# Antibody Fv variants against a MafI family immunity protein

The binder, an antibody Fv, covered a largely helical surface of a MafI family immunity protein. Its light chain lay along an acidic helix, its heavy chain reached a second helix bearing a tyrosine, and both chains met at a phenylalanine in a target loop. Every structure and binding effect described here was computed, not measured.

Target sequence: MREALETGLDEQLSCLLRVGADIQAVRDVLVAYRDKGFCAEAVYKHLASLRPGASEELEDRILEAMDIASGFCSAGSRVWDVVQ

Starting design: VH: EVQLLESGGGLVQPGGSLRLSCAASGFTFSSHNMSWVRQAPGKGLEWVSSIKNDGSEIYYADSVKGRFTISRDNSKNTLYLQMNSLRAEDTAVYYCARGHVNTPNVLGILEVWGQGTTVTVSS VL: QAVLTQPASLSASPGASASLTCTLRSGLRIRDYYIYWYQQKPGSPPQYLLRYFSDRVKQQGSGVPSRFSGSKDASANAGILLISGLQSEDEADYYCMIVLDDGNVFGGGTKLTVL

Computed backbone of the complex, before any changes:
């Protein structure tokens, strides 16, 4: 079962992933989630919920977004900062 | 400099108990999930247990479930493994390992490893 | 049946390449898992090398030379660690790992000898 976070952003995220949008566009949606107060864990789990049934190409894009949400990326690409 | 330093190993009889500690320094301990991995003499790696950064989520290998308890004290930057009802097959070097910063997945990557502490279970 | 199977040993010449395999149990599909790789030299703890899901989704460990790379062989249901330009210091034990719902699982390890 998919967990909804915020209908507008959820729809935007799903659309960008399905059409194969550039990773920067996907990252911008992750920034929007952060700016609305969603934590990295919630967004990570939401992305993970999109994996079942995804094509290989879509799953790869979901996993790239999950890596950004969890900080498995360059420091300049991180959306959620390290808790000090 | 990032360090993980295990201690508390030793020689113990079957059925005995030991508590291992892993002292962490050089990073924000409370931002990382932590794990124990063991290696029996001349053998491969076996994952033992993992704990979420806030302690709220815990996993155990089936081989230790009910006998071992993982815990952490973030105020002391220390990870623990309480080992009860020890068996000969628990003889191993026990490594403390650190997950990636702020990852929500408790299970996964083991980026930084300690030097290990040796546990020998023998009559 | 073991979840991950690695050959016990492999030998290769300096300057050549070594291809270390990590075969996933039937019933599990290699495409569905990140494959993690660790190196362990005698007397030392393991060190993280890299993880690989696909050519698009992969990460190299900090300070790990680019001559270490990951891939998968779908027909063999296996993860692969490629070490090119072999050096004597690459002689070590290599472990693969995957994440299941209830735990991390290591392969049995491969001892690489560089001769």
């Amino acid at each position: 079962m998919r967990e909804a976070l915020e209908t507008g952003l959820d729809e935007q995220l799903s659309c960008l992933l399905r059409v194969g949008a550039d990773i920067q566009a996907v990252r911008d949606v992750l920034v929007a989630y952060r700016d609305k107060g969603f934590c990295a864990e919630a967004v990570y789990k939401h992305l993970a919920s999109l994996r079942p049934g995804a094509s290989e190409e879509l799953e790869d894009r979901i996993l790239e977004a999950m890596d950004i949400a969890s900080g498995f990326c360059s420091a300049g690409s991180r959306v959620w900062d390290v808790v000090q | 400099e990032v360090q993980l330093l295990e201690s508390g190993g030793g020689l113990v009889q079957p059925g005995g108990s030991l508590r291992l500690s892993c002292a962490a320094s050089g990073f924000t301990f409370s931002s990382h999930n932590m794990s124990w991995v063991r290696q029996a003499p001349g053998k491969g790696l076996e994952w033992v247990s993992s704990i979420k950064n806030d302690g709220s989520e815990i996993y155990y290998a089936d081989s230790v479930k009910g006998r071992f308890t993982i815990s952490r004290d973030n105020s002391k930057n220390t990870l623990y493994l309480q080992m009860n009802s020890l068996r000969a097959e628990d003889t191993a070097v026990y490594y403390c390992a650190r997950g990636h910063v702020n990852t929500p997945n408790v299970l996964g990557i083991l980026e930084v490893w300690g030097q290990g502490t040796t546990v020998t279970v023998s009559s | 049946q073991a979840v991950l199977t690695q050959p016990a040993s492999l030998s290769a010449s300096p300057g050549a390449s070594a291809s270390l395999t990590c075969t996933l149990r039937s019933g599990l599909r290699i495409r569905d898992y990140y494959i993690y790789w660790y190196q362990q030299k005698p007397g030392s703890p393991p060190q993280y090398l890299l993880r690989y899901f696909s050519d698009r989704v992969k990460q190299q460990g900090s300070g790990v030379p680019s001559r270490f790379s990951g891939s998968k062989d779908a027909s063999a249901n296996a993860g692969i660690l490629l070490i090119s330009g072999l050096q004597s210091e690459d002689e070590a034990d290599y472990y693969c790992m995957i994440v299941l719902d209830d735990g991390n699982v290591f392969g049995g390890g491969t001892k690489l000898t560089v001769l």

Binder residues carry the prefix H: (heavy) or L: (light), and unprefixed residues belong to the target. Numbering is sequential along each chain and follows no antibody scheme. The starting design served as the first running best.

## 1. H:H100V/L:R56Y

In CDR-H3, H:His100 packed against Phe72 and hydrogen-bonded to the Gly71 backbone. In CDR-L2, L:Arg56 formed a salt bridge with Glu64, close to the like-charged Arg61. Placed in the running best, the mutations shifted predicted binding very unfavorably. No reliable complex emerged, but valine cannot make that hydrogen bond nor tyrosine that salt bridge, and either loss may have mattered.

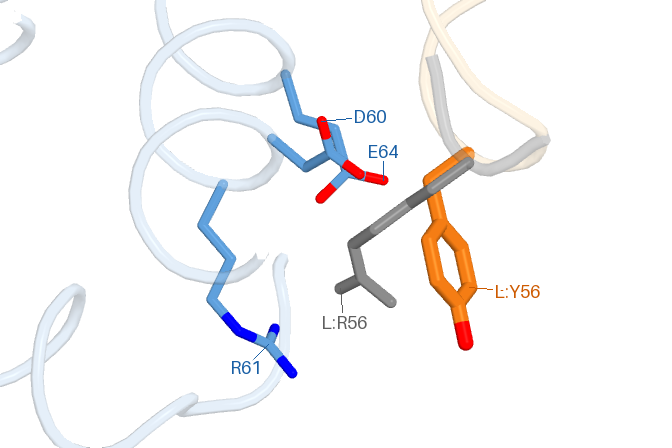
L:R56Y overlaid on the earlier pose, with the old side chain gray, the new one orange, and target Asp60, Arg61 and Glu64 blue. Each close-up shows one of several predicted models, with close polar atoms joined by dashes; the text goes by what most predictions agree on, which may be fewer bonds.

## 2. H:N102D/H:E111D/L:R31G

In CDR-H3, H:Asn102 grazed Ser70, Val82 and Val83, and H:Glu111 grazed Phe72. L:Arg31 in CDR-L1 formed salt bridges with Glu56 and Asp60 and bonded to the Glu56 backbone. The computed consequence was that binding worsened greatly. The binder could not be placed with confidence. Removing a positive charge while adding a negative one plausibly suited this acidic surface poorly.

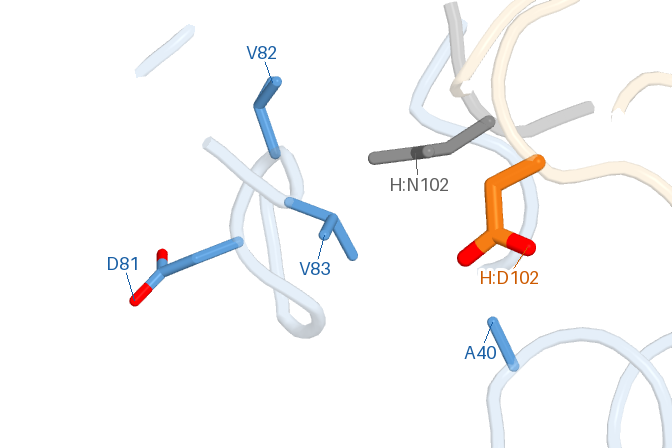
H:N102D overlaid on the earlier pose, with target Ala40, Asp81, Val82 and Val83.

## 3. H:T103H/L:R56S

H:Thr103 in CDR-H3 had no lasting target contact, whereas L:Arg56 paired with Glu64. The mutations left the modelled hold on the target far looser than that of the running best. The pose was uncertain. As in trial 1, losing the arginine was a possible cause, though neither trial isolated it.

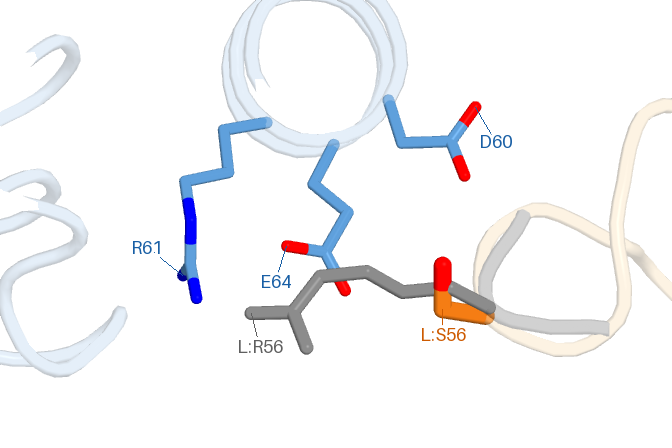
L:R56S overlaid on the earlier pose, with target Asp60, Arg61 and Glu64.

## 4. H:N105D/H:E111L

H:Asn105 in CDR-H3 hydrogen-bonded to Tyr44, and H:Glu111 only brushed Phe72. With these mutations in the binder, predicted affinity rose, and both were carried forward.

H:Asp105 kept the hydrogen bond and also packed against Tyr44, while H:Leu111 still made only slight contact with Phe72. A carboxylate may accept the tyrosine's hydrogen bond more strongly, and leucine may suit an aromatic neighbor better than glutamate does. Their contributions could not be separated.

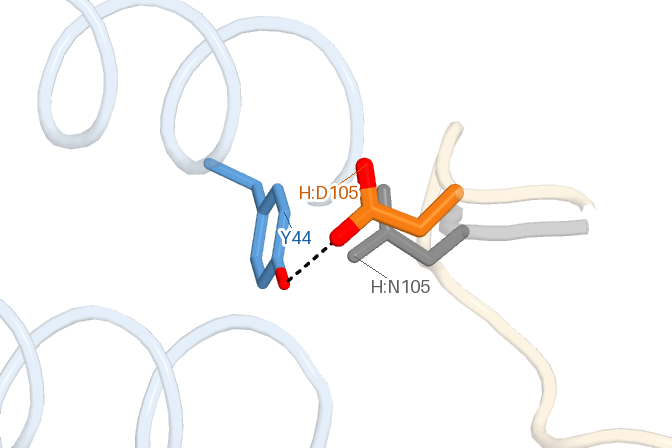
H:N105D beside target Tyr44.

## 5. H:H32I/L:F53K

H:His32 in CDR-H1 lightly touched Val83, and L:Phe53 in CDR-L2 rested on Leu63. Against the running best, the variant was predicted to be an essentially unchanged binder, and it was not kept.

H:Ile32 made no stable contact. L:Lys53 retained the Leu63 packing and added salt bridges to Glu59 and Asp60, but L:Arg31 lost its own bridge to Asp60. The new charge pairs may therefore have partly replaced an existing one.

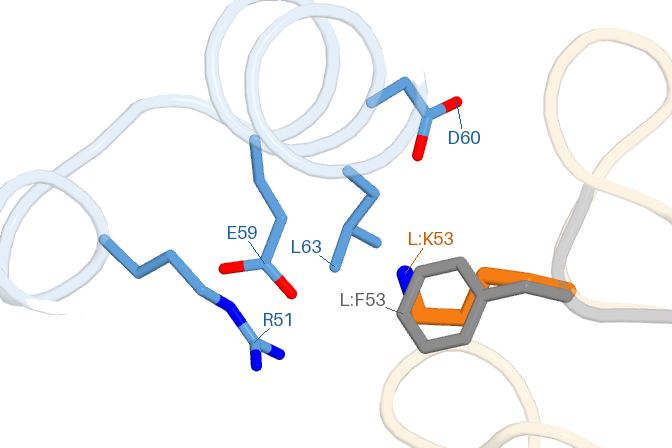
L:F53K with target Arg51, Glu59, Asp60 and Leu63.

## 6. H:S31V/L:S54H

H:Ser31 in CDR-H1 grazed Val83, and L:Ser54 in CDR-L2 hydrogen-bonded to Asp60. Judged against the running best, the pair conferred greatly diminished predicted binding. No dependable pose was found. Histidine may have been too bulky where a small hydroxyl had met Asp60, although the valine could also have contributed.

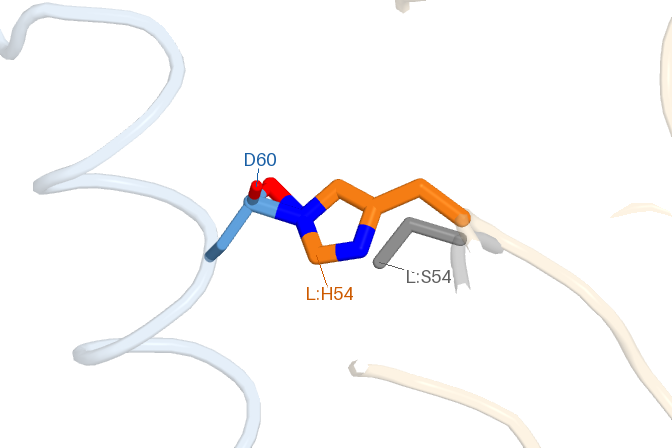
L:S54H beside target Asp60.

## 7. H:D105S/L:S54A

H:Asp105 bonded to and packed against Tyr44, while L:Ser54 bonded to Asp60. Introduced into the running best, these mutations shifted computed binding sharply for the worse. The new contacts could not be established. Alanine lacks a hydroxyl and serine has less reach than aspartate, so hydrogen bonds to both helices may have suffered.

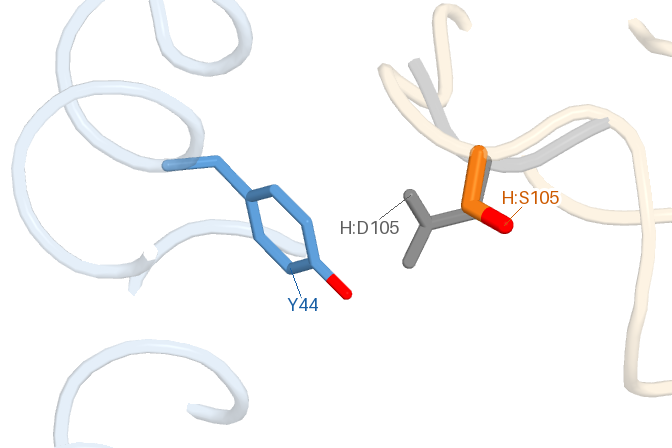
H:D105S overlaid on the earlier pose, with target Tyr44.

## 8. H:G26S/H:P104F

H:Gly26 in CDR-H1 had no regular target contact, and H:Pro104 in CDR-H3 lay against Glu41, Tyr44 and Lys45. The predicted result was that binding improved, and both mutations joined the running best.

H:Phe104 packed against Ala40, Glu41, Tyr44 and Ser70, while H:Ser26 stayed out of steady contact. Elsewhere, H:Ser31 settled onto Val83 and H:Ile109 lost its packing on Phe72. The larger ring may have covered its patch more fully, but an indirect effect of the serine on CDR-H1 remained possible.

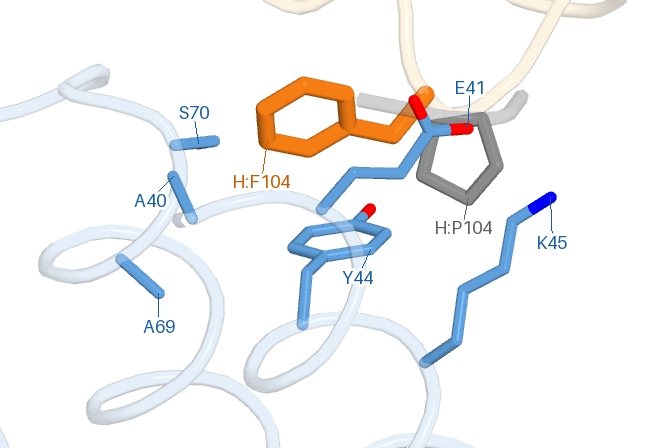
H:P104F with target Ala40, Glu41, Tyr44, Lys45, Ala69 and Ser70.

## 9. H:F104M/L:R51S

H:Phe104 covered the patch around Tyr44. The framework residue L:Arg51 formed a salt bridge with Asp67 and lay against Phe72. The mutations left the expected hold on the target much looser.

H:Met104 touched the same residues as the phenylalanine had, but L:Ser51 lost the bridge and scarcely reached Phe72. The salt bridge from H:Lys52 to Glu41 and the hydrogen bond from L:Gln59 to Asp67 also disappeared, although L:Tyr34 gained a bond to Asp67. The contacts suggested that losing the arginine was costly, without ruling out a part for methionine.

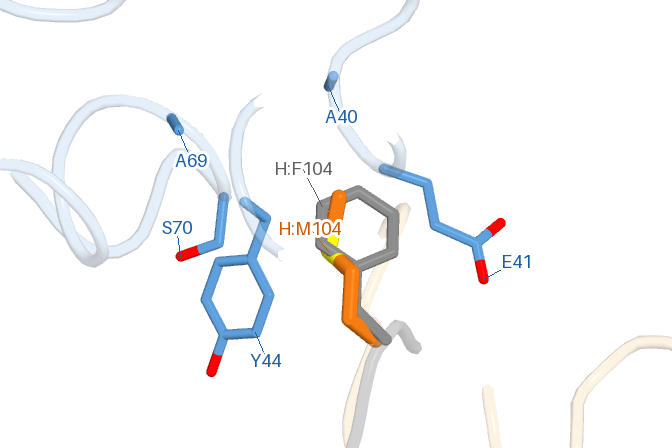
H:F104M with target Ala40, Glu41, Tyr44, Ala69 and Ser70.

## 10. H:H32Y/H:F104P/H:D105N

H:His32 skimmed Val83 and Gln84, H:Phe104 packed around Tyr44, and H:Asp105 bonded to that tyrosine. When the mutations went into the binder, computed affinity fell steeply.

The pose shifted. H:Tyr32 remained marginal and H:Asn105 kept the contacts with Tyr44, while H:Pro104 retained Glu41 and Tyr44 but lost Ala40 and Ser70. Reduced packing together with a neutral hydrogen-bond partner may have weakened the anchoring of CDR-H3.

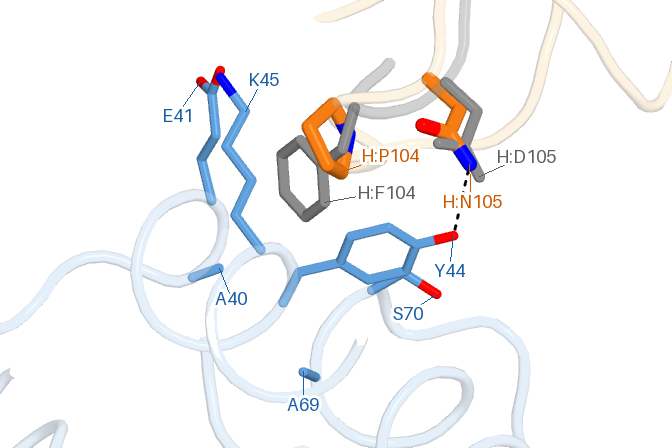
H:F104P/H:D105N with target Ala40, Glu41, Tyr44, Lys45, Ala69 and Ser70.

## 11. H:T28F/L:V57H

H:Thr28 in CDR-H1 touched Val83 and hydrogen-bonded to the Gln84 backbone. L:Val57 in CDR-L2 sat against Asp60 and Leu63. The variant was predicted to be a far poorer binder than the running best.

H:Phe28 packed against Gln84 without the hydrogen bond. L:His57 gained hydrogen bonds to Asp60 and the Glu64 backbone, but L:Arg31 lost its bridge to Asp60 and its bond to the Glu56 backbone. With gains as well as losses, the contacts did not readily explain so large a drop.

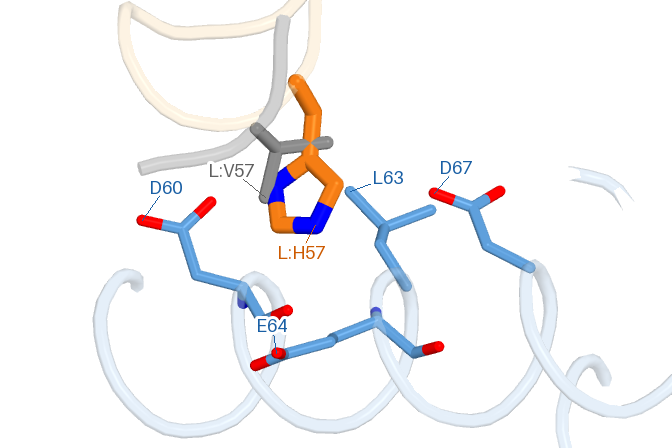
L:V57H with target Asp60, Leu63, Glu64 and Asp67.

## 12. H:F104N/L:D32Y

H:Phe104 contacted Ala40, Glu41, Tyr44 and Ser70, and L:Asp32 in CDR-L1 sat near the like-charged Glu59. Relative to the running best, the pair conferred much weaker modelled binding.

H:Asn104 met Glu41, Tyr44 and Lys45, L:Tyr32 found no consistent partner, and H:Lys52 lost its bridge to Glu41. A small polar amide may have packed less well than the ring, and any relief of repulsion near Glu59 apparently did not compensate.

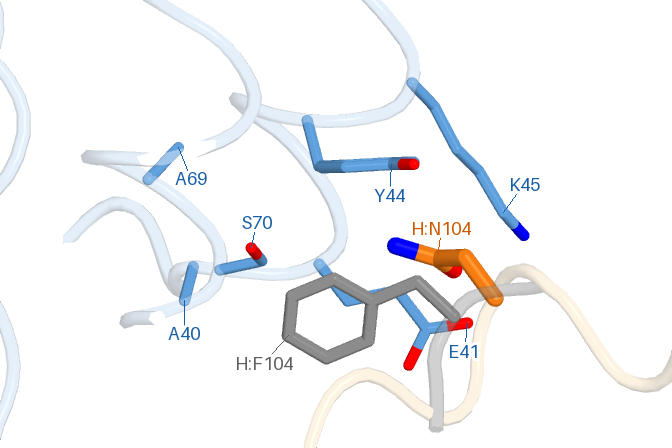
H:F104N with target Ala40, Glu41, Tyr44, Lys45, Ala69 and Ser70.

## 13. H:S31F/H:V101H/L:S54H

H:Ser31 rested on Val83, H:Val101 in CDR-H3 on Val82 and Gln84, and L:Ser54 bonded to Asp60. In the running best, the mutations produced a large unfavorable shift in predicted binding. No trustworthy pose resulted. Every new side chain was larger, making crowding plausible, and L:S54H had also accompanied the drop in trial 6.

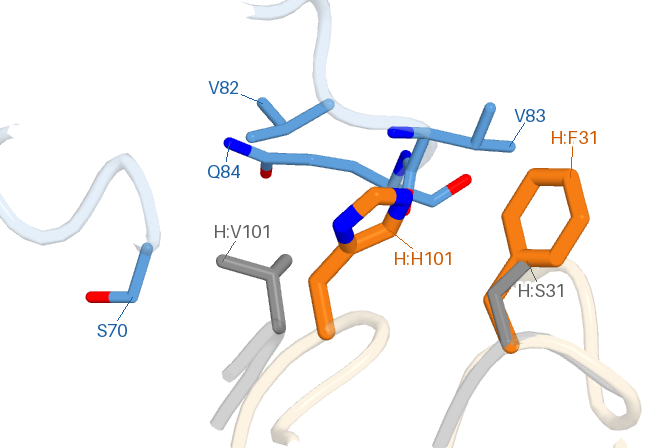
H:S31F/H:V101H overlaid on the earlier pose, with target Ser70, Val82, Val83 and Gln84.

## 14. H:H100L/H:F104I/L:R51V

H:His100 and L:Arg51 both lay against Phe72, with the arginine also bridging to Asp67, and H:Phe104 covered the Tyr44 patch. The modelled consequence was that binding worsened severely. The binder's placement was unresolved. As in trial 9, the charged partner of Asp67 was removed, which may have compounded the loss of the rings beside Phe72 and Tyr44.

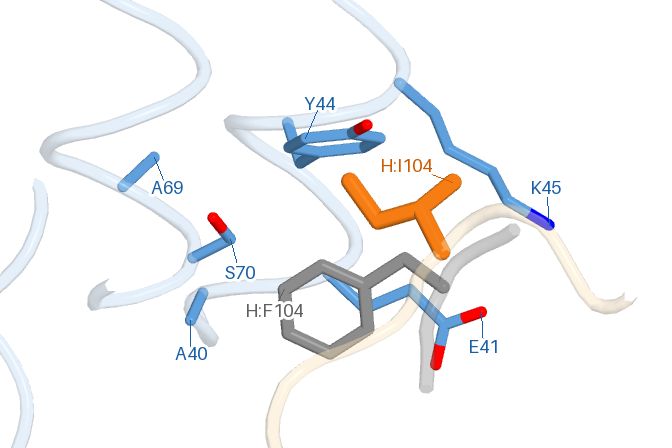
H:F104I overlaid on the earlier pose, with target Ala40, Glu41, Tyr44, Lys45, Ala69 and Ser70.

## 15. H:H100F/H:T103F/H:F104P

H:His100 touched Phe72, H:Thr103 had no steady partner, and H:Phe104 reached Ala40, Glu41, Tyr44 and Ser70. The mutations left the predicted hold on the target tighter, and the variant became the running best.

H:Phe100 packed against Gly71 and Phe72, H:Phe103 against Ser70 and Phe72, and H:Ile109 regained Phe72. H:Pro104 kept only Glu41 and Tyr44. Since the same proline had accompanied a steep fall in trial 10, the aromatic cluster around Phe72, with H:Asp105 retained, may have outweighed its smaller footprint.

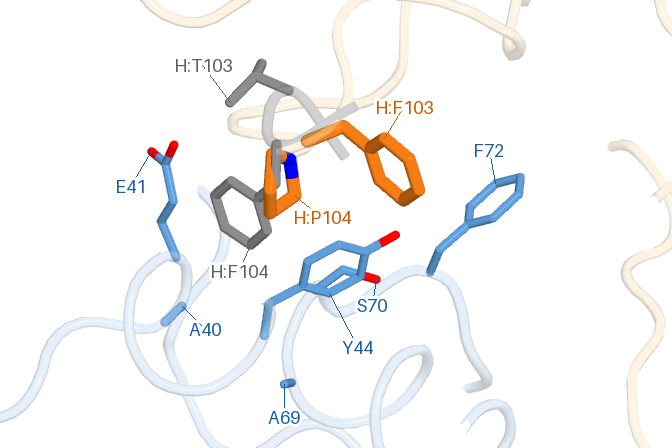
H:T103F/H:F104P with target Ala40, Glu41, Tyr44, Ala69, Ser70 and Phe72.

## The overall best and what the predictions favor

The trial 15 design was the overall best, with a confidently modelled interface and far better predicted binding than the start. It differed from the start by H:G26S/H:H100F/H:T103F/H:N105D/H:E111L.

Final design: VH: EVQLLESGGGLVQPGGSLRLSCAASSFTFSSHNMSWVRQAPGKGLEWVSSIKNDGSEIYYADSVKGRFTISRDNSKNTLYLQMNSLRAEDTAVYYCARGFVNFPDVLGILLVWGQGTTVTVSS VL: QAVLTQPASLSASPGASASLTCTLRSGLRIRDYYIYWYQQKPGSPPQYLLRYFSDRVKQQGSGVPSRFSGSKDASANAGILLISGLQSEDEADYYCMIVLDDGNVFGGGTKLTVL

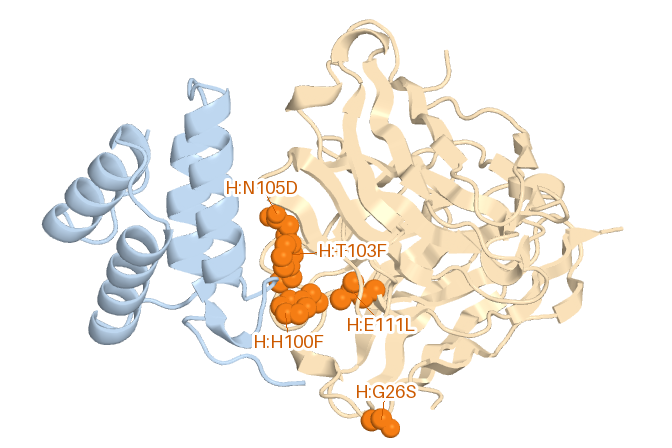
The final complex, with the target pale blue, the binder pale orange, and side chains that differ from the start as orange spheres.

Because mutations were always combined, preferences at single positions remained inferences. The predictions favored surrounding Phe72 with aromatic and aliphatic side chains: H:Phe100, H:Phe103, H:Ile109 and H:Leu111. At Tyr44 they favored the hydrogen-bond acceptor H:Asp105 beside a nonpolar ring, either H:Phe104 or, with the aromatic cluster present, H:Pro104. H:Lys52 paired with Glu41, while H:Thr28 and H:Val101 held the target's C-terminal end.

Along the acidic helix, the predictions favored positive charges, with L:Arg31 at Glu56, L:Arg56 at Glu64 and L:Arg51 at Asp67. They also favored the small hydroxyl of L:Ser54 at Asp60 and the compact L:Val57 at Leu63, while lysine appeared tolerable in place of L:Phe53. They disfavored combinations that removed those arginines, replaced L:Ser54, enlarged L:Val57, or put an aliphatic side chain at H:100.